The surface covered by the binder consisted mostly of loops, with several strand residues and a short stretch of helix, on a type II toxin-antitoxin system RelE/ParE family toxin from Sphingomonas.

Target sequence: MHTVIETNAYLRAAKLAGVDDDERSAIVDLIAENPEAGDIMPGCGGARKLRVAREGGGKSGGYRVVTYFAGEAFPVFLLTVFPKNVKTNLTKDEQNTFAGACKRLTDGLGGR

Starting antibody Fv: VH: EVQLVESGGDLVKPGGSLRLSCVASGFKISQGDMSWVRQIPEKRLEWVATIIVIDNKKYYVDAVKGRFTISRDNAKNTLYLQMNSLRAEDTAIYYCTREDSDSDALLYWGQGTLVTVSS VL: EIVMTQTHKFMSTSVGDRVNITCKASQDVGDDLAWYQQKPGQAPKLLIYWADHLETGVPSRFSGSGSGTDFTFTISSLEPEDVAVYYCQQDEDDDTFGGGTKLEIK

The two are predicted to dock like this:
């Protein structure tokens, strides 16, 4: 199991998406067991996006969680979350925002 | 380069069993949701089963529940479909697919493997 | 189950003409709709996702529009290599596909 860090941005996004405390805890546990799940988001500095099912939902429902995992020596960071029905194409500015966040997380850990 | 290669399709009698395999290359099947989609000869596409990468939850179309089992072996980078109690209406080309998280659509498809269920 | 209906099973159109293929959902699917192209002997190929987003590498003559229950796939100027069957697919609930529209050249 890997250490998972819920960033402040993730916690704010979880409140907006209606993710309750039990769902937050379940998401942390699932990602801790598979930190490389999801697809690398192009232009986002190595962030991944993955589907997390919601209790009582079908195959297609649930949340989309954005994570960052720099490697086995680092924790997995939860960057944001949104429900399926809130889909956005990332602009280049949004991609650069994620890339900058991922770089700051890696630099902060590697600067020791 | 991403590739999905299916195998195991055959001619079987009703009530028989087959195991389909799908070997992935260019990505790890532990990273994305994987599905089987079948195409009835001539036209229709039908989603059959999905395995969710993060929690291994499995979903099936009603017509195959209790008869088909989707599974994967991450070490072999291989997706499986165990098909039991086969029926004539299961005759189709079976495709292995992977959902892409950017598009939320079935971006990667194999070439398909033909299953024929006939007396 | 969400039923996806493509009213026209066949369409015959001239090279260079605009082609519109329609798809109707039995209930609101928002923008959770994809379009696939399938040529003989090949697997389906994703062209459009989220109703109107073009997949990487797909020519700009292809486009999609619509939301809710009524969707349209458009080829702005038909080319000979566009002869294929086109399928819509919703992803709001367990995936379902339209019956397909076969596009032919006159």
């Amino acid at each position: 199991m890997h250490t998972v860090i819920e960033t402040n941005a993730y916690l704010r996004a979880a409140k907006l998406a209606g993710v309750d405390d039990d769902e937050r805890s379940a998401i942390v546990d699932l990602i801790a067991e598979n930190p490389e799940a999801g697809d690398i988001m192009p232009g986002c500095g190595g962030a991944r996006k993955l589907r997390v099912a919601r209790e009582g939902g079908g195959k297609s429902g649930g949340y989309r969680v954005v994570t960052y995992f720099a490697g086995e020596a680092f924790p997995v960071f939860l960057l944001t979350v949104f429900p399926k029905n809130v889909k956005t194409n990332l602009t280049k500015d949004e991609q650069n925002t994620f890339a900058g966040a991922c770089k700051r997380l890696t630099d902060g850990l590697g600067g020791r | 380069e991403v590739q999905l290669v299916e195998s195991g399709g055959d001619l079987v009698k009703p009530g028989g069993s087959l195991r389909l395999s799908c070997v992935a290359s260019g990505f790890k099947i532990s990273q994305g949701d994987m599905s089987w989609v079948r195409q009835i000869p001539e036209k229709r596409l039908e989603w059959v089963a999905t395995i969710i990468v993060i929690d291994n939850k499995k979903y099936y179309v009603d017509a195959v529940k209790g008869r088909f089992t989707i599974s994967r072996d991450n070490a072999k980078n291989t997706l499986y479909l165990q098909m039991n109690s086969l029926r004539a209406e299961d005759t189709a080309i079976y495709y292995c697919t992977r959902e892409d998280s950017d598009s939320d659509a079935l971006l990667y498809w194999g070439q398909g493997t033909l299953v024929t269920v006939s007396s | 189950e969400i039923v996806m209906t493509q009213t026209h099973k066949f369409m015959s159109t001239s090279v260079g003409d605009r082609v519109n293929i329609t798809c109707k959902a039995s209930q609101d699917v928002g923008d959770d709709l994809a379009w696939y192209q399938q040529k003989p002997g090949q697997a389906p190929k994703l062209l459009i996702y989220w109703a109107d987003h073009l997949e990487t590498g797909v020519p700009s003559r292809f486009s999609g529009s619509g939301s809710g229950t009524d969707f349209t796939f458009t080829i702005s100027s038909l080319e000979p290599e566009d002869v294929a069957v086109y399928y819509c697919q919703q992803d709001e609930d367990d995936d379902t596909f339209g019956g397909g529209t076969k596009l032919e050249i006159k």

All structures and binding outcomes described here were computed, not measured. Binder residues carry the prefix H: (heavy chain) or L: (light chain), target residues carry none, and numbering is sequential along each chain. Each mutant was built on and compared with the baseline, the best design up to that point.

Judged against the starting baseline, H:D33H, H:R98Y and L:D91W together diminished predicted binding. H:H33 and H:Y98 still reached R51 and D39, respectively, but without the former salt bridges. L:W91 gave up the bridges to K59 and K84, keeping only a backbone hydrogen bond to S60. Lost charge pairing was the likely cause, though no single replacement could be blamed.

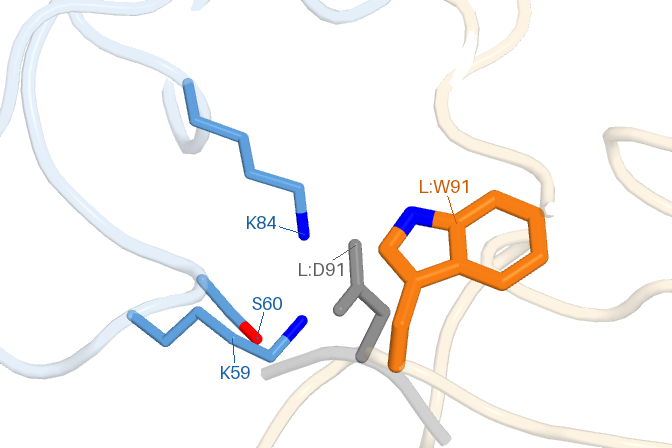
L:D91W beside K59, S60 and K84, with the old side chain gray, the new one orange and target residues blue. Here and below, any dashes link polar atoms that lie close in one sampled model; the text follows the consensus of the predictions, so the two can differ.

The H:S101A mutant was predicted to outperform the baseline and was carried forward. In CDR-H3, alanine still lay against D39 and kept the backbone hydrogen bond to it, but lost the serine's side-chain bond and its contacts with K49. Nearby, H:E99 gained a salt bridge to K59 and H:D100 settled against D39, so the benefit may have come from a better-seated loop.

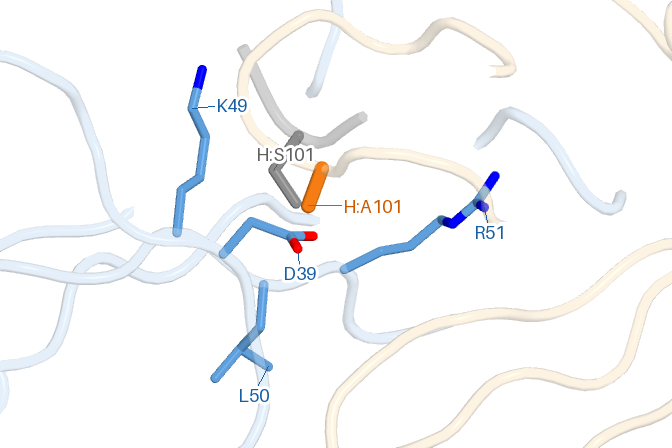
H:S101A with target residues D39, K49, L50 and R51.

Introduced into CDR-H2, H:I54W was a setback for predicted binding. Isoleucine had rested on a hydrophobic patch formed by L30, I31, L50 and V52. Tryptophan kept L30 and V52 and reached A26, I27 and A53, but left I31 and L50, suggesting that the ring was too bulky for the same seat.

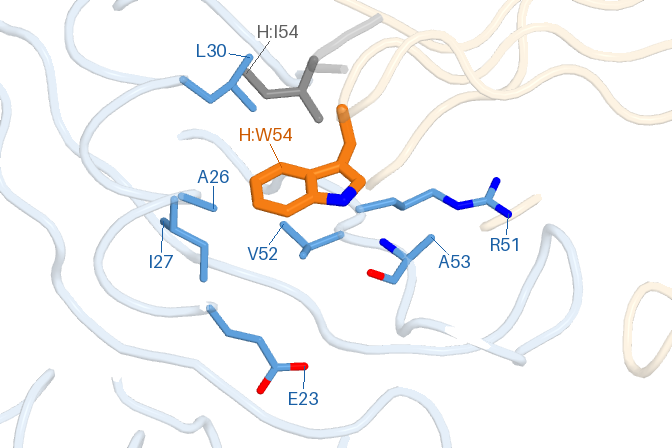
H:I54W with A26, I27, L30, V52 and A53.

Relative to the baseline, H:D104E left predicted binding about the same and was not kept. The longer CDR-H3 acid preserved the salt bridge to R64 and added bridges to K49 and K84. Those gains may have been offset by the loss of the bridges from H:E99 to K59 and from H:D102 to K49.

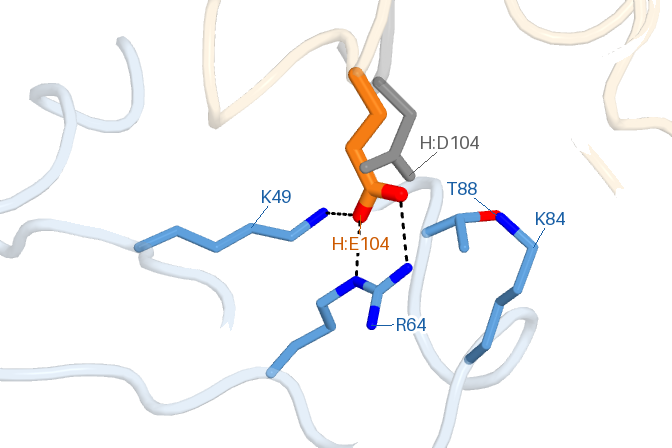
H:D104E with K49, R64, K84 and T88.

The set H:D33E, H:I52D and H:A101Y was predicted to underperform the baseline by a wide margin. H:E33 kept the salt bridge to R51, whereas H:D52 lost the isoleucine's contact with that arginine. H:Y101 spread across G38, D39 and K49 to R51, while H:I54 parted from I31 and L50. The tyrosine may have displaced the heavy-chain loops, but its effect was not isolated.

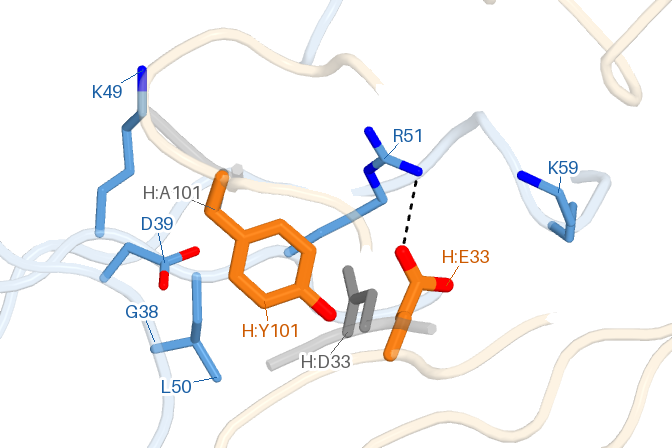
H:A101Y and H:D33E with G38, D39, K49, L50 and R51.

Made together, H:A101S, L:E92D and L:D93E were a setback for modelled binding. The restored serine hydrogen-bonded to D39 again, and H:D100 no longer rested on that residue. In CDR-L3, the shorter L:D92 lost a hydrogen bond to N85, and L:E93 made no lasting contact. The result agreed with the earlier preference for alanine, although the light-chain replacements could have contributed.

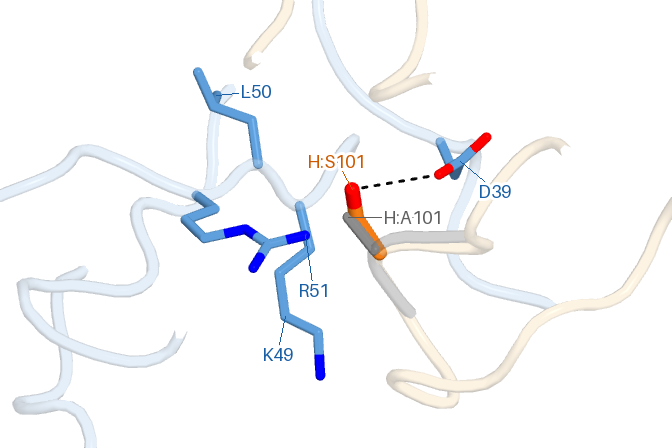
H:A101S with D39, K49, L50 and R51.

Compared with the baseline, H:I52F brought no appreciable change in predicted binding. Phenylalanine kept this CDR-H2 position against R51 and extended to A53 and K59. The site apparently had room for a larger nonpolar group without rewarding it, and isoleucine stayed.

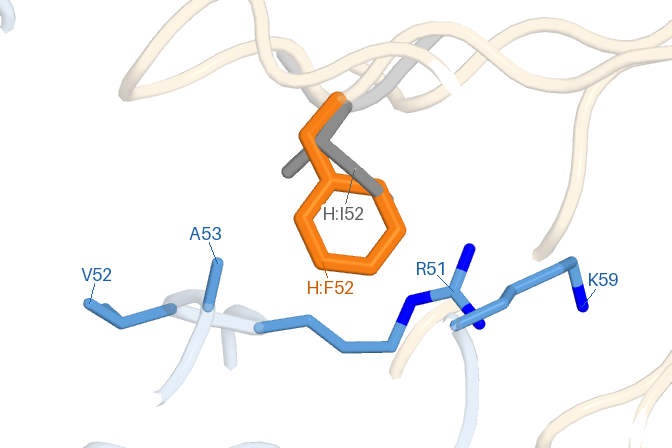
H:I52F with R51, V52, A53 and K59.

The mutant combining H:V53A, L:H53Q and L:D91S underperformed the baseline in predicted binding. H:A53, like the valine, only grazed the target, and L:Q53 loosened the contact between CDR-L2 and N89. L:S91 kept a backbone hydrogen bond to S60 but lost the salt bridges to K59 and K84, plausibly part of the cost.

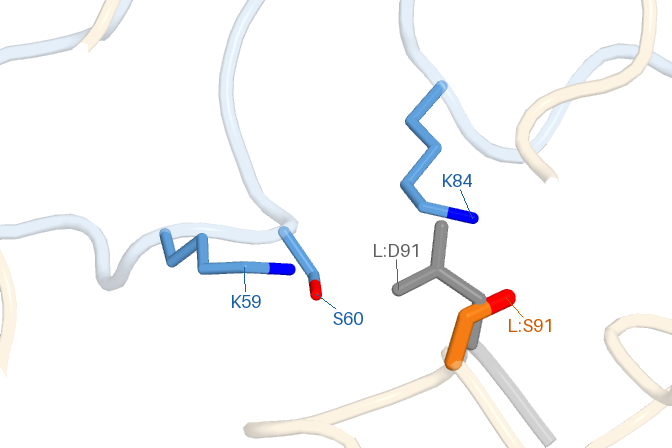
L:D91S with K59, S60 and K84.

Introduced into CDR-H1, H:S30G was neutral for computed binding and was not adopted. The hydrogen bond to N34 ran through the binder's backbone and survived, which probably explained why the serine side chain was dispensable.

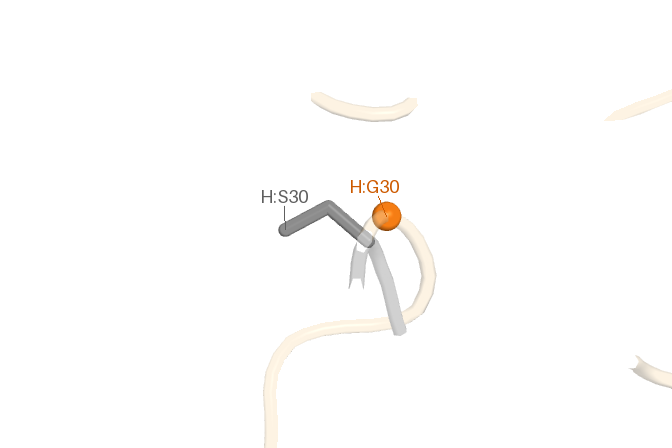
H:S30G, with no target residue close enough to be drawn.

Judged against the baseline, L:D93E made essentially no difference to predicted binding and was set aside. Both acids merely brushed S60, consistent with a position at the rim of the interface.

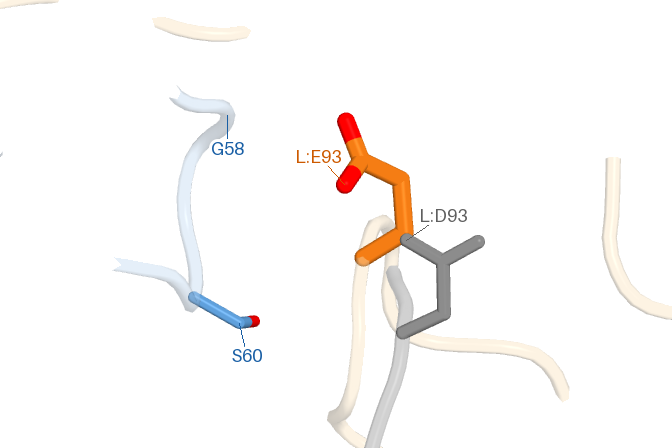
L:D93E with G58 and S60.

The single replacement L:D91W was predicted to underperform the baseline. This CDR-L3 aspartate had formed salt bridges with K59 and K84 and hydrogen-bonded to S60 through its side chain, whereas tryptophan retained only the backbone bond to S60. A new bridge from L:E92 to K84 evidently did not compensate, pointing to a need for the carboxylate of L:D91 itself.

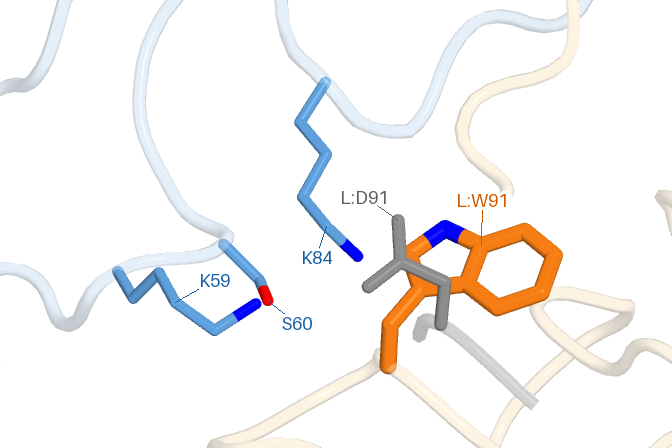
L:D91W with K59, S60 and K84.

Placed at the base of CDR-H3, H:R98G was a setback for predicted binding. Glycine abolished the salt bridge to D39, while H:A101 stopped resting on D39 and H:E99 lost its bridge to K59. The arginine may therefore have both matched the target's acid and supported the loop.

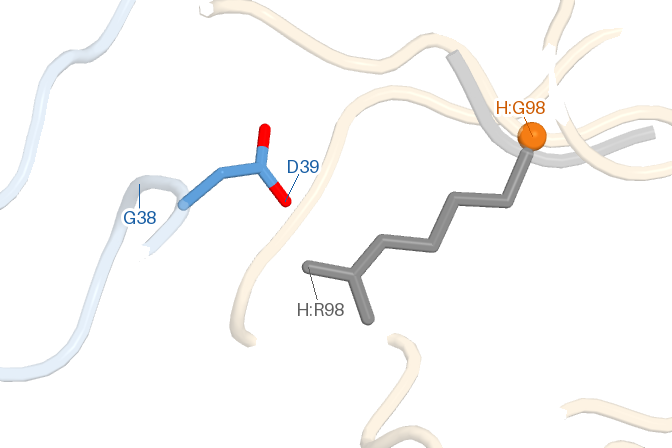
H:R98G with G38 and D39.

Against the baseline, H:S30I, H:D104P and L:D91S together greatly diminished predicted binding. H:I30 lost the backbone hydrogen bond to N34, H:P104 the salt bridge to R64, and L:S91 the bridges to K59 and K84. H:A101 also lost its backbone bond to D39, possibly because proline distorted CDR-H3. Damage in several loops at once probably accounted for the size of the drop.

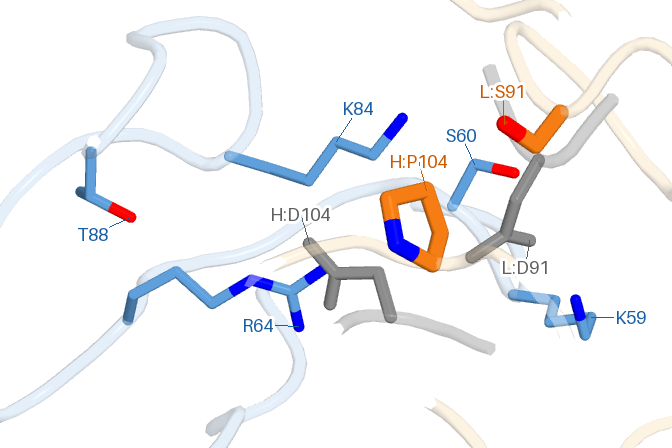
L:D91S and H:D104P with K59, S60, R64 and K84.

The H:D104S mutant fell short of the baseline in modelled binding. Serine still reached R64, but with a neutral hydrogen bond in place of the salt bridge, and H:D102 lost its backbone bond to K49. Since glutamate had been tolerated here, negative charge appeared to matter more than exact length.

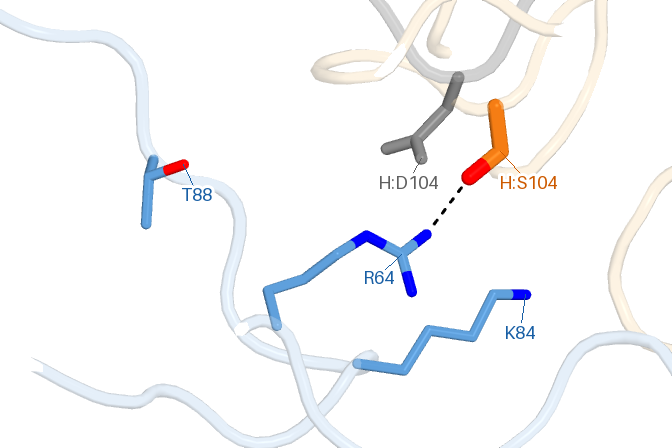
H:D104S with R64, K84 and T88.

Introduced into CDR-L3, L:D93N was a neutral change for predicted binding and was not retained. The amide skimmed S60 just as the acid had, suggesting that this particular negative charge contributed little.

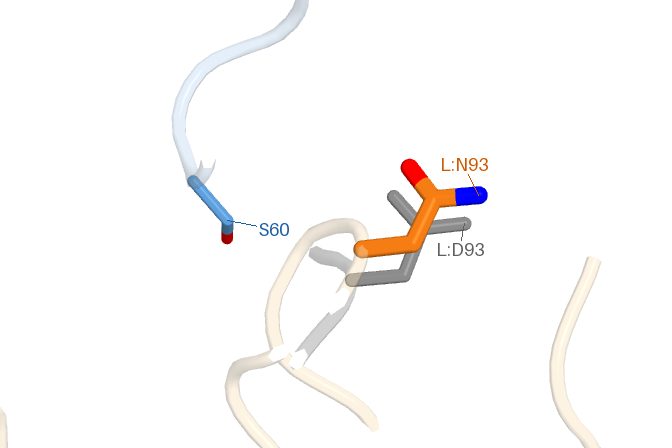
L:D93N with S60.

Relative to the baseline, H:I54L, H:Y59W and L:D91W weakened predicted binding. H:L54 kept L30 and L50 but exchanged I31 and V52 for A37, and H:W59 lay on G58 and K59 as tyrosine had. L:W91 again forfeited the salt bridges to K59 and K84. Because that replacement had been unfavorable alone, the result said little about the other two.

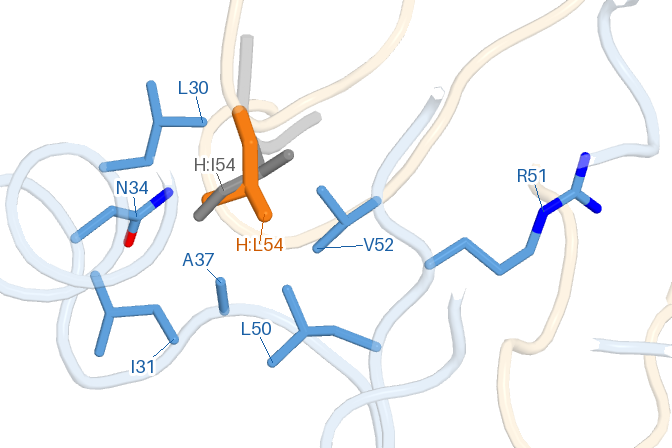
H:I54L with L30, I31, A37, L50 and V52.

The H:D102F mutant was predicted to roughly match the baseline, which stayed unchanged. In CDR-H3, phenylalanine kept the contact with M41 and the backbone hydrogen bond to K49, while trading the K49 salt bridge for contact with P42. Added nonpolar contact may have balanced the lost charge pair.

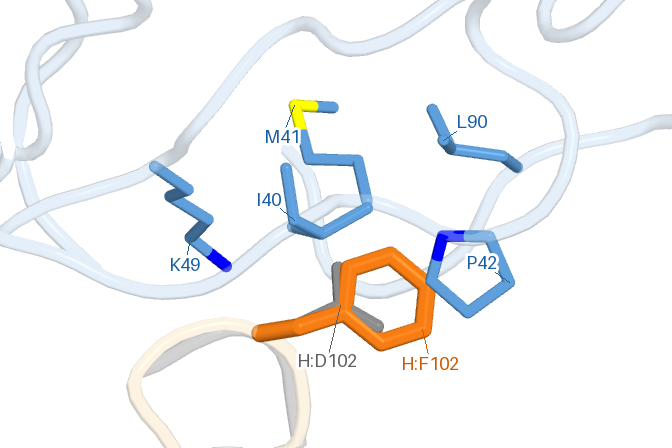
H:D102F with M41, P42 and K49.

Introduced together, H:G32H, H:D104E and L:D93K were an improvement for predicted binding, and all were kept. In CDR-H1, H:H32 hydrogen-bonded to D39 where glycine had made no stable contact. H:E104 bridged to K84 as well as R64, while L:K93 only grazed S60. Hydrogen bonds also appeared from H:D55 to the backbone of A53 and from the backbone of L:D94 to S60. H:D104E had been neutral alone, as had other replacements of L:D93, so the histidine was a plausible contributor, but neither it nor the lysine was tested separately.

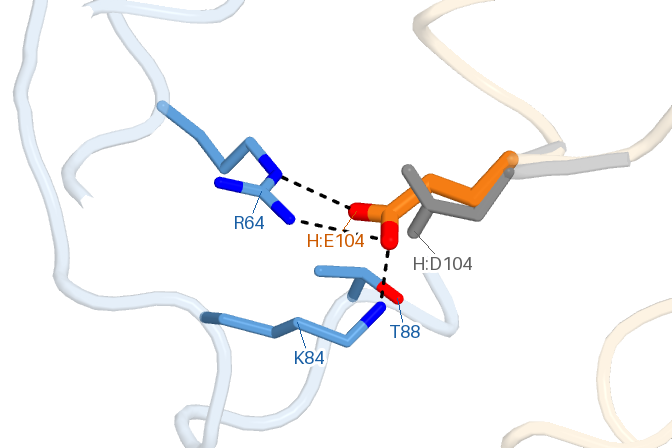
H:D104E with R64, K84 and T88.

This mutant was the best design overall. It differed from the start by H:G32H, H:S101A, H:D104E and L:D93K, and it was predicted to bind far better, with a confidently modelled interface.

Final sequence: VH: EVQLVESGGDLVKPGGSLRLSCVASGFKISQHDMSWVRQIPEKRLEWVATIIVIDNKKYYVDAVKGRFTISRDNAKNTLYLQMNSLRAEDTAIYYCTREDADSEALLYWGQGTLVTVSS VL: EIVMTQTHKFMSTSVGDRVNITCKASQDVGDDLAWYQQKPGQAPKLLIYWADHLETGVPSRFSGSGSGTDFTFTISSLEPEDVAVYYCQQDEKDDTFGGGTKLEIK

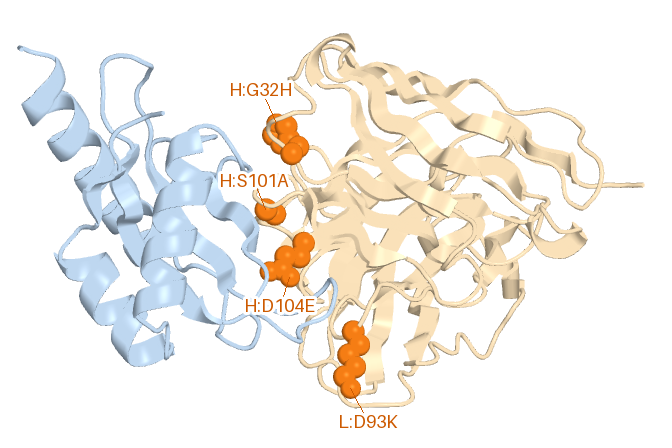
The whole final complex, with the target pale blue, the binder pale orange and side chains that differ from the start as orange spheres.

Overall, the predictions favored a binder that matched this target's charges site by site. The clearest cases were aspartate at L:91 for K59 and K84, either acid at H:104 for R64, and arginine at H:98 for D39. The best design also paired H:D33 and H:E99 with R51, L:D95 with K59 and L:D32 with K84, though these were not tested individually. Beside D39, alanine was preferred to serine at H:101, and a hydrogen-bonding histidine at H:32 belonged to the best combination. On the hydrophobic patch of L30, I31, L50 and V52, the favored residue was isoleucine at H:54.

The predictions left some latitude for glycine at H:30, phenylalanine at H:52 or H:102, and varied polar side chains at L:93. They argued against removing the charge at L:91, H:98 or H:104, and against tryptophan at H:54. Proline at H:104, tyrosine at H:101, aspartate at H:52 and isoleucine at H:30 also warranted caution, although each appeared only within a combination predicted to bind far worse.